# Side-chain changes in a minibinder against a Verticillium longisporum DUF952 domain-containing protein

The starting design was a 75-residue minibinder with two helices lying against its target, a DUF952 domain-containing protein from Verticillium longisporum. All structures and binding outcomes here were computed, and none was tested by experiment.

Target sequence: MSIADIPSPLPTYLYKIIPSAPPATLPQEWPLSDLDRKDGYIHLSTARQAPVTAGLFFKEHQSLWVLKLRLASFAAGNLRWEAAGSDVYPHLYGQNFGAAEIVDARELRRGEAQVWGMALEGEVWLE

Starting design: QSLEEQLEQLMNQYMELDNQRYNLRRKLKQYRQAKEDKKAAKVQKQLDQVREQIIAVDAQIDPVMALIAAEEASQ

This is the structural model for those sequences.
């Protein structure tokens, strides 16, 4: 098993997958998931990684929402790129995100028989 | 081997296969843009095979997750 490199250049956007629609008025601080609270950092994905995360961790969902976050909006040093399995994932430490960092949100859907990773192939909104 | 270890191995296989799918799709785009039709067809066949493997691994994950859930409920 080899560990992938940190993206170079860094992506403009990072993504947070959520199981239900965001509120109409976005909070300034997004509520931590149980996993984020337990681990002490917020789990984020790149555009490349979001379909994989959906396929492994949201298998029971035929519909989910994705928040698009501007990477440059995070305080310097709070975004860390850390190994998870065979890839390197962005983890957000020492701050939350919210209305100031969220630039868009979208519902993504798959067919009942589709694997998320393949259902989202070529999704141009994931950039 | 524990259920949790089996799940971890299957998830790693899924991630590795998905990485192969991603790279093959990039290669396919390059060959089609370069009008390398014979190479594109070969890569398309490889991509189809990887997609079938992903579906198979995904299907293996479901029952392992169900067994882990059943163990937690039977405390």
């Amino acid at each position: 098993m080899s560990i992938a490199d940190i993206p170079s250049p860094l992506p403009t956007y990072l993504y947070k997958i959520i199981p239900s629609a965001p509120p109409a008025t976005l909070p300034q601080e997004w509520p931590l998931s149980d996993l984020d609270r337990k681990d002490g950092y917020i789990h984020l994905s790149t555009a490349r990684q979001a379909p994989v995360t959906a396929g492994l961790f949201f298998k029971e969902h035929q519909s989910l929402w994705v928040l698009k976050l501007r990477l440059a909006s995070f305080a310097a040093g709070n975004l860390r790129w850390e190994a998870a399995g065979s890839d390197v994932y962005p983890h957000l430490y020492g701050q939350n995100f919210g209305a100031a960092e969220i630039v868009d949100a979208r519902e993504l859907r798959r067919g009942e028989a589709q694997v998320w990773g393949m259902a989202l192939e070529g999704e141009v909104w994931l950039e | 081997q524990s259920l949790e270890e089996q799940l971890e191995q299957l998830m790693n296989q899924y991630m590795e296969l998905d990485n192969q799918r991603y790279n093959l799709r990039r290669k396919l785009k390059q060959y089609r843009q370069a009008k390398e039709d014979k190479k594109a067809a070969k890569v398309q066949k490889q991509l189809d095979q990887v997609r079938e493997q992903i579906i198979a691994v995904d299907a293996q994950i479901d029952p392992v997750m169900a067994l882990i859930a059943a163990e937690e409920a039977s405390q």

On helix 1, binder Met11, Tyr14 and Met15 covered a hydrophobic patch around target Leu56, while binder Asp18, Asn19 and Tyr22 met target Arg48. Binder Arg21, Arg25 and Arg51 formed salt bridges with target Glu121. Helix 2 also rested against target Met118 and Lys59. This design was the first lead.

## 1. M11Q, R51E, E52K, V64T

These changes greatly weakened predicted affinity, and no reliable complex emerged. Binder Met11 had touched target Leu56 and Phe57, whereas positions 52 and 64 had no regular partners. R51E replaced a salt-bridge partner of target Glu121 with a like charge, a plausible but unisolated cause.

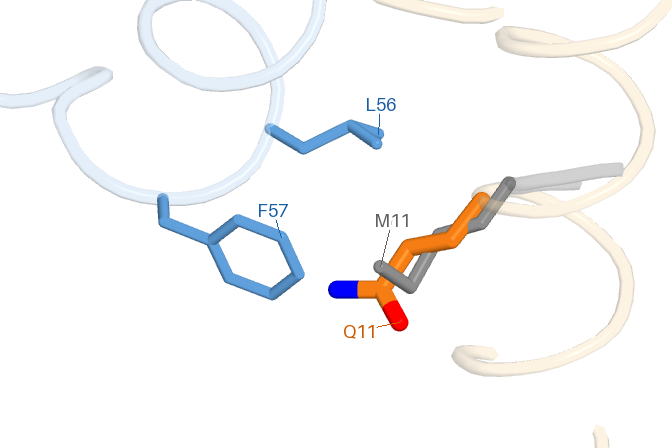
M11Q beside target Leu56 and Phe57, with the old side chain gray, the new one orange and target residues blue. The close-ups each come from a single predicted structure, whose polar contacts are dashed; the text follows the consensus of the predictions, so the two can differ.

## 2. E16K

For the E16K variant, modelled binding strength stayed about the same. Neither side chain at this helix 1 position consistently reached the target, which probably explained the tolerance of charge reversal. The change was not kept.

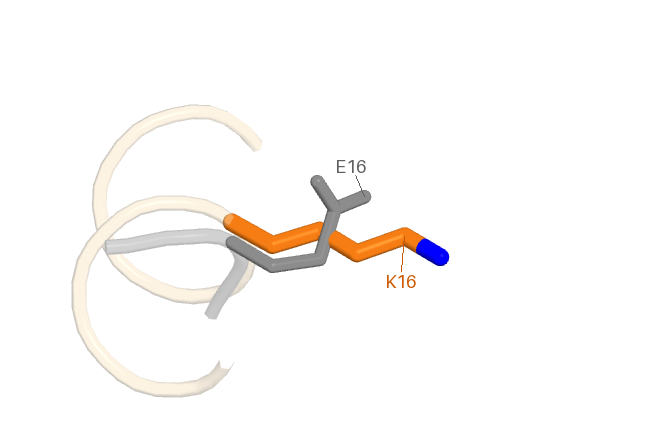
E16K, with no target residue close enough to draw.

## 3. D18E

Here D18E was examined. Predicted binding was enhanced, and the variant became the current lead. Binder Glu18 still touched target Val52 but gave up aspartate's salt bridge with target Arg48. Binder Arg21 no longer sat near that like charge, and gained a hydrogen bond to the target Gly117 backbone. It and binder Ile54 also reached target Met118. The longer acid may have helped by repositioning its neighbors.

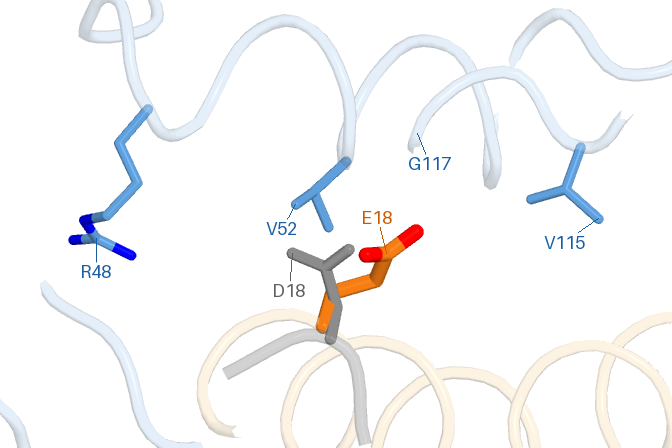
D18E among target Arg48, Val52, Val115 and Gly117.

## 4. Y14E, M15L, Y22Q, I61T

In this variant, the computed association was far weaker than in the current lead, with no dependable placement. Binder Tyr14 had covered target Val52, Gly55, Leu56 and Val115, a nonpolar surface ill suited to glutamate. Binder Met15, Tyr22 and Ile61 had also supplied packing, so no single change could be blamed.

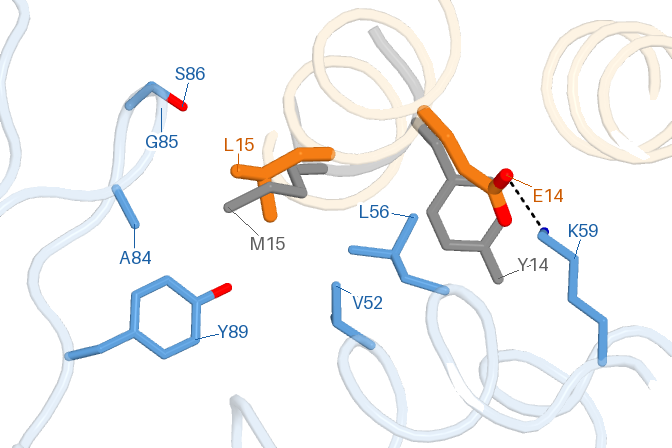
M15L and Y14E near target Val52, Leu56, Lys59 and Tyr89.

## 5. E18L, R51K, I61W, M65W

This set was likely to be highly detrimental to binding, and its position on the target was unresolved. E18L removed the acid beside target Val52, and R51K shortened a partner of target Glu121. The tryptophans may have crowded target Lys59, where binder Ile61 and Met65 had rested.

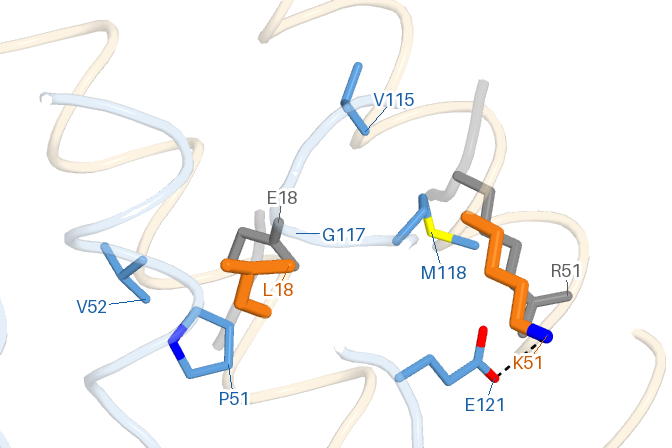
E18L and R51K near target Val52, Met118 and Glu121.

## 6. Y22I

Computed for Y22I was essentially unaltered binding, and the lead stood. Isoleucine lay against target Arg48 as tyrosine had, suggesting that this contact did not need an aromatic ring.

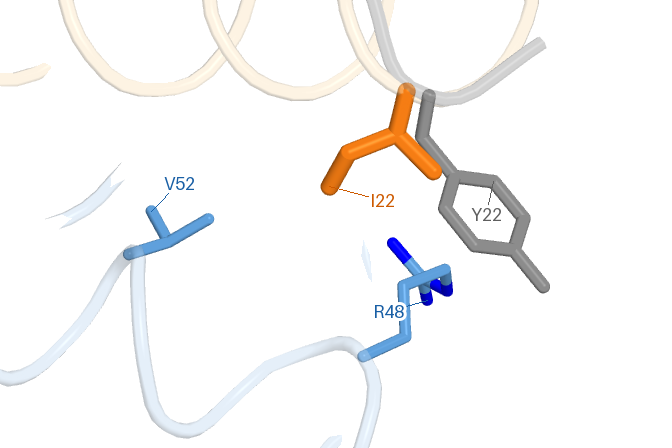
Y22I beside target Arg48 and Val52.

## 7. Y14R, R25K, I55R, D62E

Together these sharply lowered predicted affinity, leaving no trustworthy complex. R25K and D62E preserved the charges that had paired with target Glu121 and Lys59. The likelier culprits were the arginines, which brought charge to the hydrophobic contacts of binder Tyr14 around target Leu56 and binder Ile55 against target Met118.

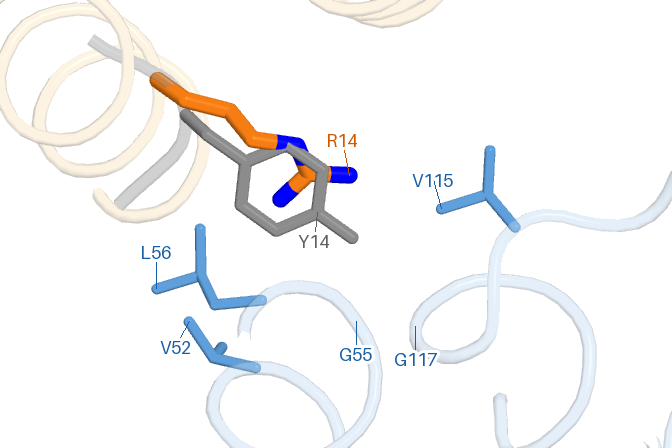
Y14R laid onto the earlier design's pose, near target Val52, Gly55, Leu56 and Val115.

## 8. M11Q, Y22I, R26Q, S74A

For this variant, modelled binding strength grew, and all four changes were carried forward. Binder Gln11 retained target Leu56 but lost Phe57, while binder Ile22 only grazed target Arg48 and Val52. Binder Tyr14 lost target Val52, and positions 26 and 74 had no lasting partners before or after. The contacts did not explain the gain, but M11Q alone now seemed an unlikely cause of the loss in step 1.

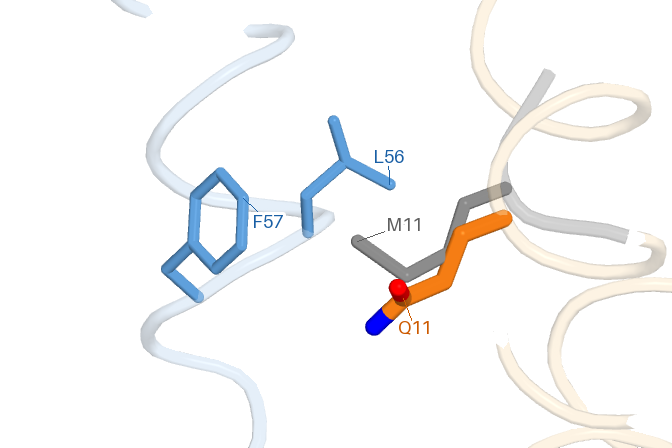
M11Q beside target Leu56 and Phe57.

## 9. D62N

Here D62N, on helix 2, was examined. Predicted binding was largely unaffected, and the change was dropped. A hydrogen bond replaced the salt bridge to target Lys59, so a neutral polar partner apparently sufficed, perhaps because binder Asp58 still offered charge.

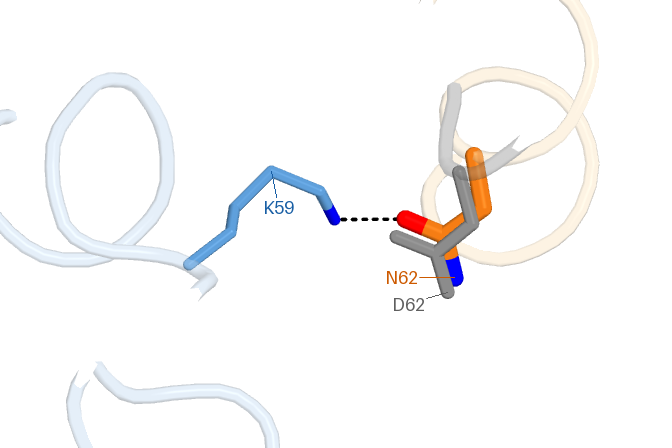
D62N beside target Lys59.

## 10. E16R, N19T, R21D, N23R

In this variant, the computed interaction was weaker than in the current lead. Binder Asp21 lost arginine's hydrogen bond to target Gly117 and salt bridge with Glu121. Binder Arg23 lost asparagine's contact with target Met1 and hydrogen bond to Arg48. Both introduced charges matching nearby target residues, which plausibly hurt. Positions 16 and 19 had only brushed the target.

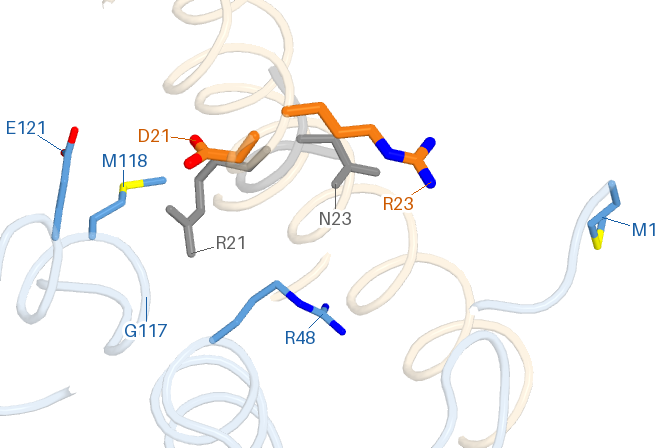
R21D and N23R near target Met1, Arg48, Gly117 and Glu121.

## 11. E16R, E18K, N23H, R51S

This combination was likely to be very damaging to binding, and no credible arrangement was found. E18K reversed the charge beside target Val52, and N23H altered a hydrogen-bond partner of target Arg48. Serine at binder position 51 was probably too short to reach target Met118 and Glu121. Their separate effects remained unknown.

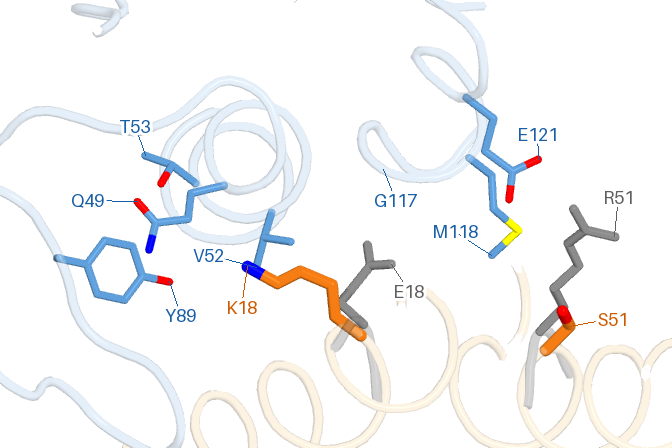
E18K and R51S laid onto the earlier design's pose, near target Val52, Met118 and Glu121.

## 12. N23D, R25V

Computed for this pair was tighter binding, making it the current lead. Binder Asp23 formed a salt bridge with target Arg48, replacing asparagine's hydrogen bond. Binder Val25 still touched target Glu121, without arginine's salt bridge. Target Arg48 also gained packing from binder Ile22 and a backbone hydrogen bond with binder Asn19, while binder Tyr14 regained target Val52. Better engagement of Arg48 may have driven the gain, although neither change was tried alone.

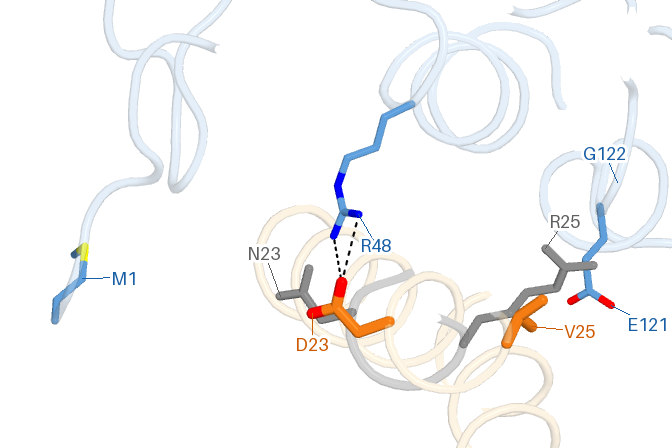
R25V and N23D near target Met1, Arg48 and Glu121.

## 13. E18N, V25I

These modest changes greatly weakened predicted affinity. Binder Asn18 kept contact with target Val52, but binder Ile25 scarcely reached target Glu121. Target Arg48 lost its bonds with binder Asn19 and Asp23, and binder Arg21 packed less against target Gly117. Either change might have shifted helix 1.

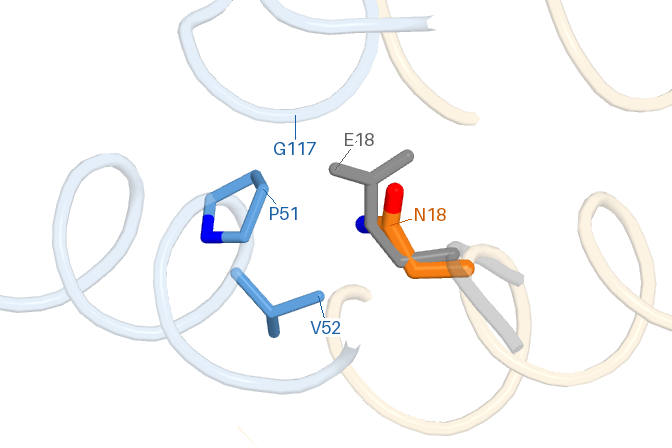
E18N near target Pro51, Val52 and Gly117.

## 14. R21N, R51M

For this variant, modelled binding strength shrank markedly. Binder Met51 preserved contact with target Met118, but binder Asn21 lost both that contact and the hydrogen bond to target Gly117. Target Glu121 was left without its salt bridges, which probably contributed.

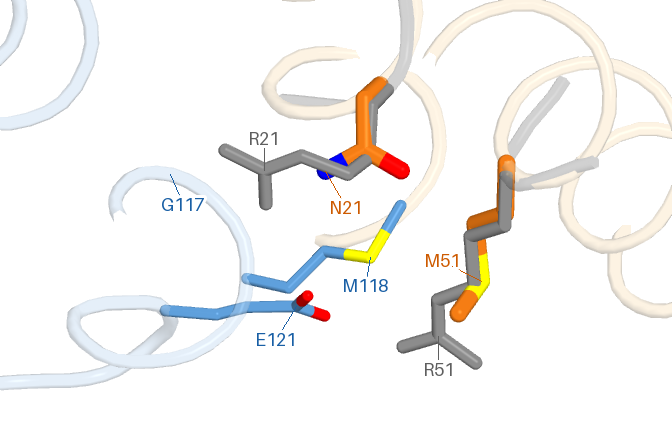
R21N and R51M near target Gly117, Met118 and Glu121.

## 15. N12D, M15Q, E18L, I22V

Here four helix 1 changes were examined. Predicted binding was severely diminished, with no convincing docked structure. Binder Asn12 had been peripheral, but M15Q put a polar group where methionine had met target Leu56 and Tyr89. E18L again removed the acid, and I22V trimmed a contact with target Arg48. Any of these might have mattered.

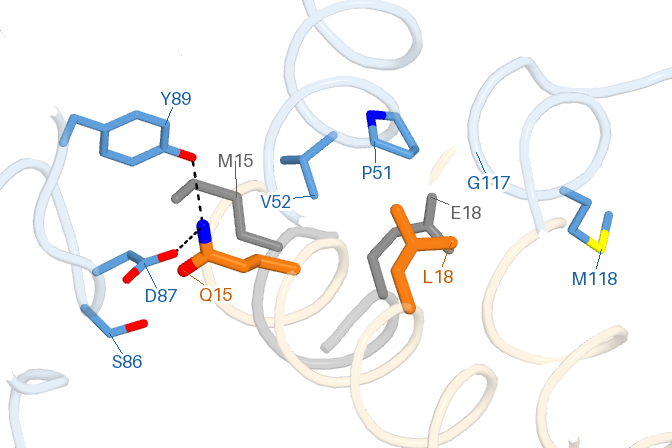
M15Q and E18L near target Val52, Asp87 and Tyr89.

## 16. Q26R, R51Y

In this variant, the computed interaction was about as strong as in the current lead, which was retained. Binder position 26 lost only a glancing contact with target Arg48. Binder Tyr51 rested against target Met118 and hydrogen-bonded to Glu121, apparently substituting for arginine's salt bridge while binder Arg21 still supplied charge.

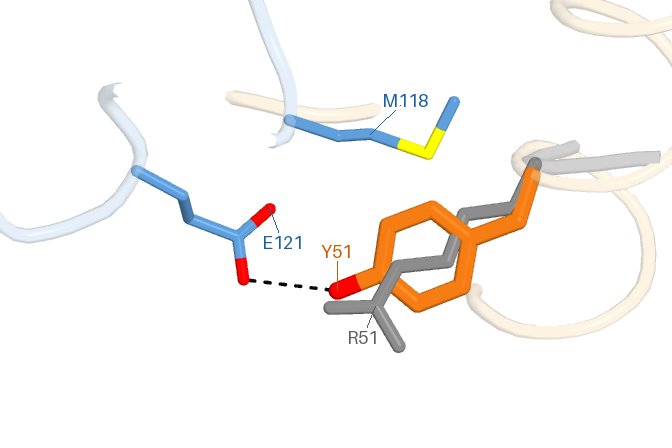
R51Y beside target Met118 and Glu121.

## Final design and target preferences

The best design came from step 12 and carried M11Q, D18E, Y22I, N23D, R25V, R26Q and S74A. It had a confidently modelled interface and was predicted to bind far better than the starting design.

Final design: QSLEEQLEQLQNQYMELENQRIDLVQKLKQYRQAKEDKKAAKVQKQLDQVREQIIAVDAQIDPVMALIAAEEAAQ

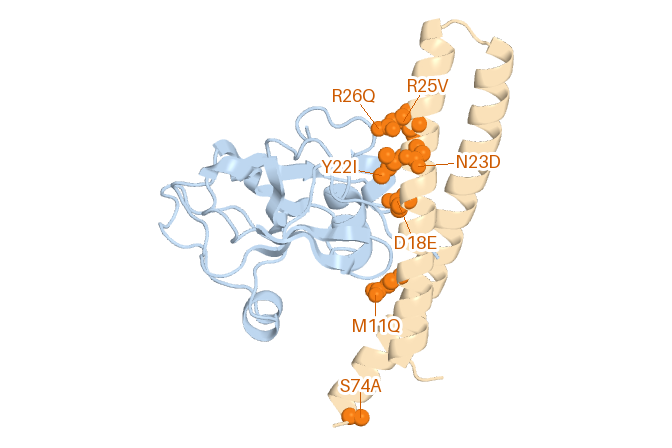
The final complex, with the target pale blue, the binder pale orange and side chains differing from the start as orange spheres.

The predictions favored a binder with Tyr14 and Met15 over the hydrophobic patch around target Leu56, and Ile54 and Ile55 against target Met118. Binder Glu18, beside target Val52, was the only individually demonstrated improvement. Target Arg48 appeared to suit nonpolar packing from binder position 22 and an acid at 23.

Target Gly117 and Glu121 were best served by binder Arg21, supported by a large hydrogen-bond donor, arginine or tyrosine, at 51. Around target Lys59, the favored designs kept binder Asp58, Ile61 and Met65, with aspartate or asparagine at 62.

The predictions argued against charging the hydrophobic contacts, removing the acid at binder position 18, shortening Arg21, or facing target Arg48 and Glu121 with like charges. These cautions came from grouped changes and remained inferences.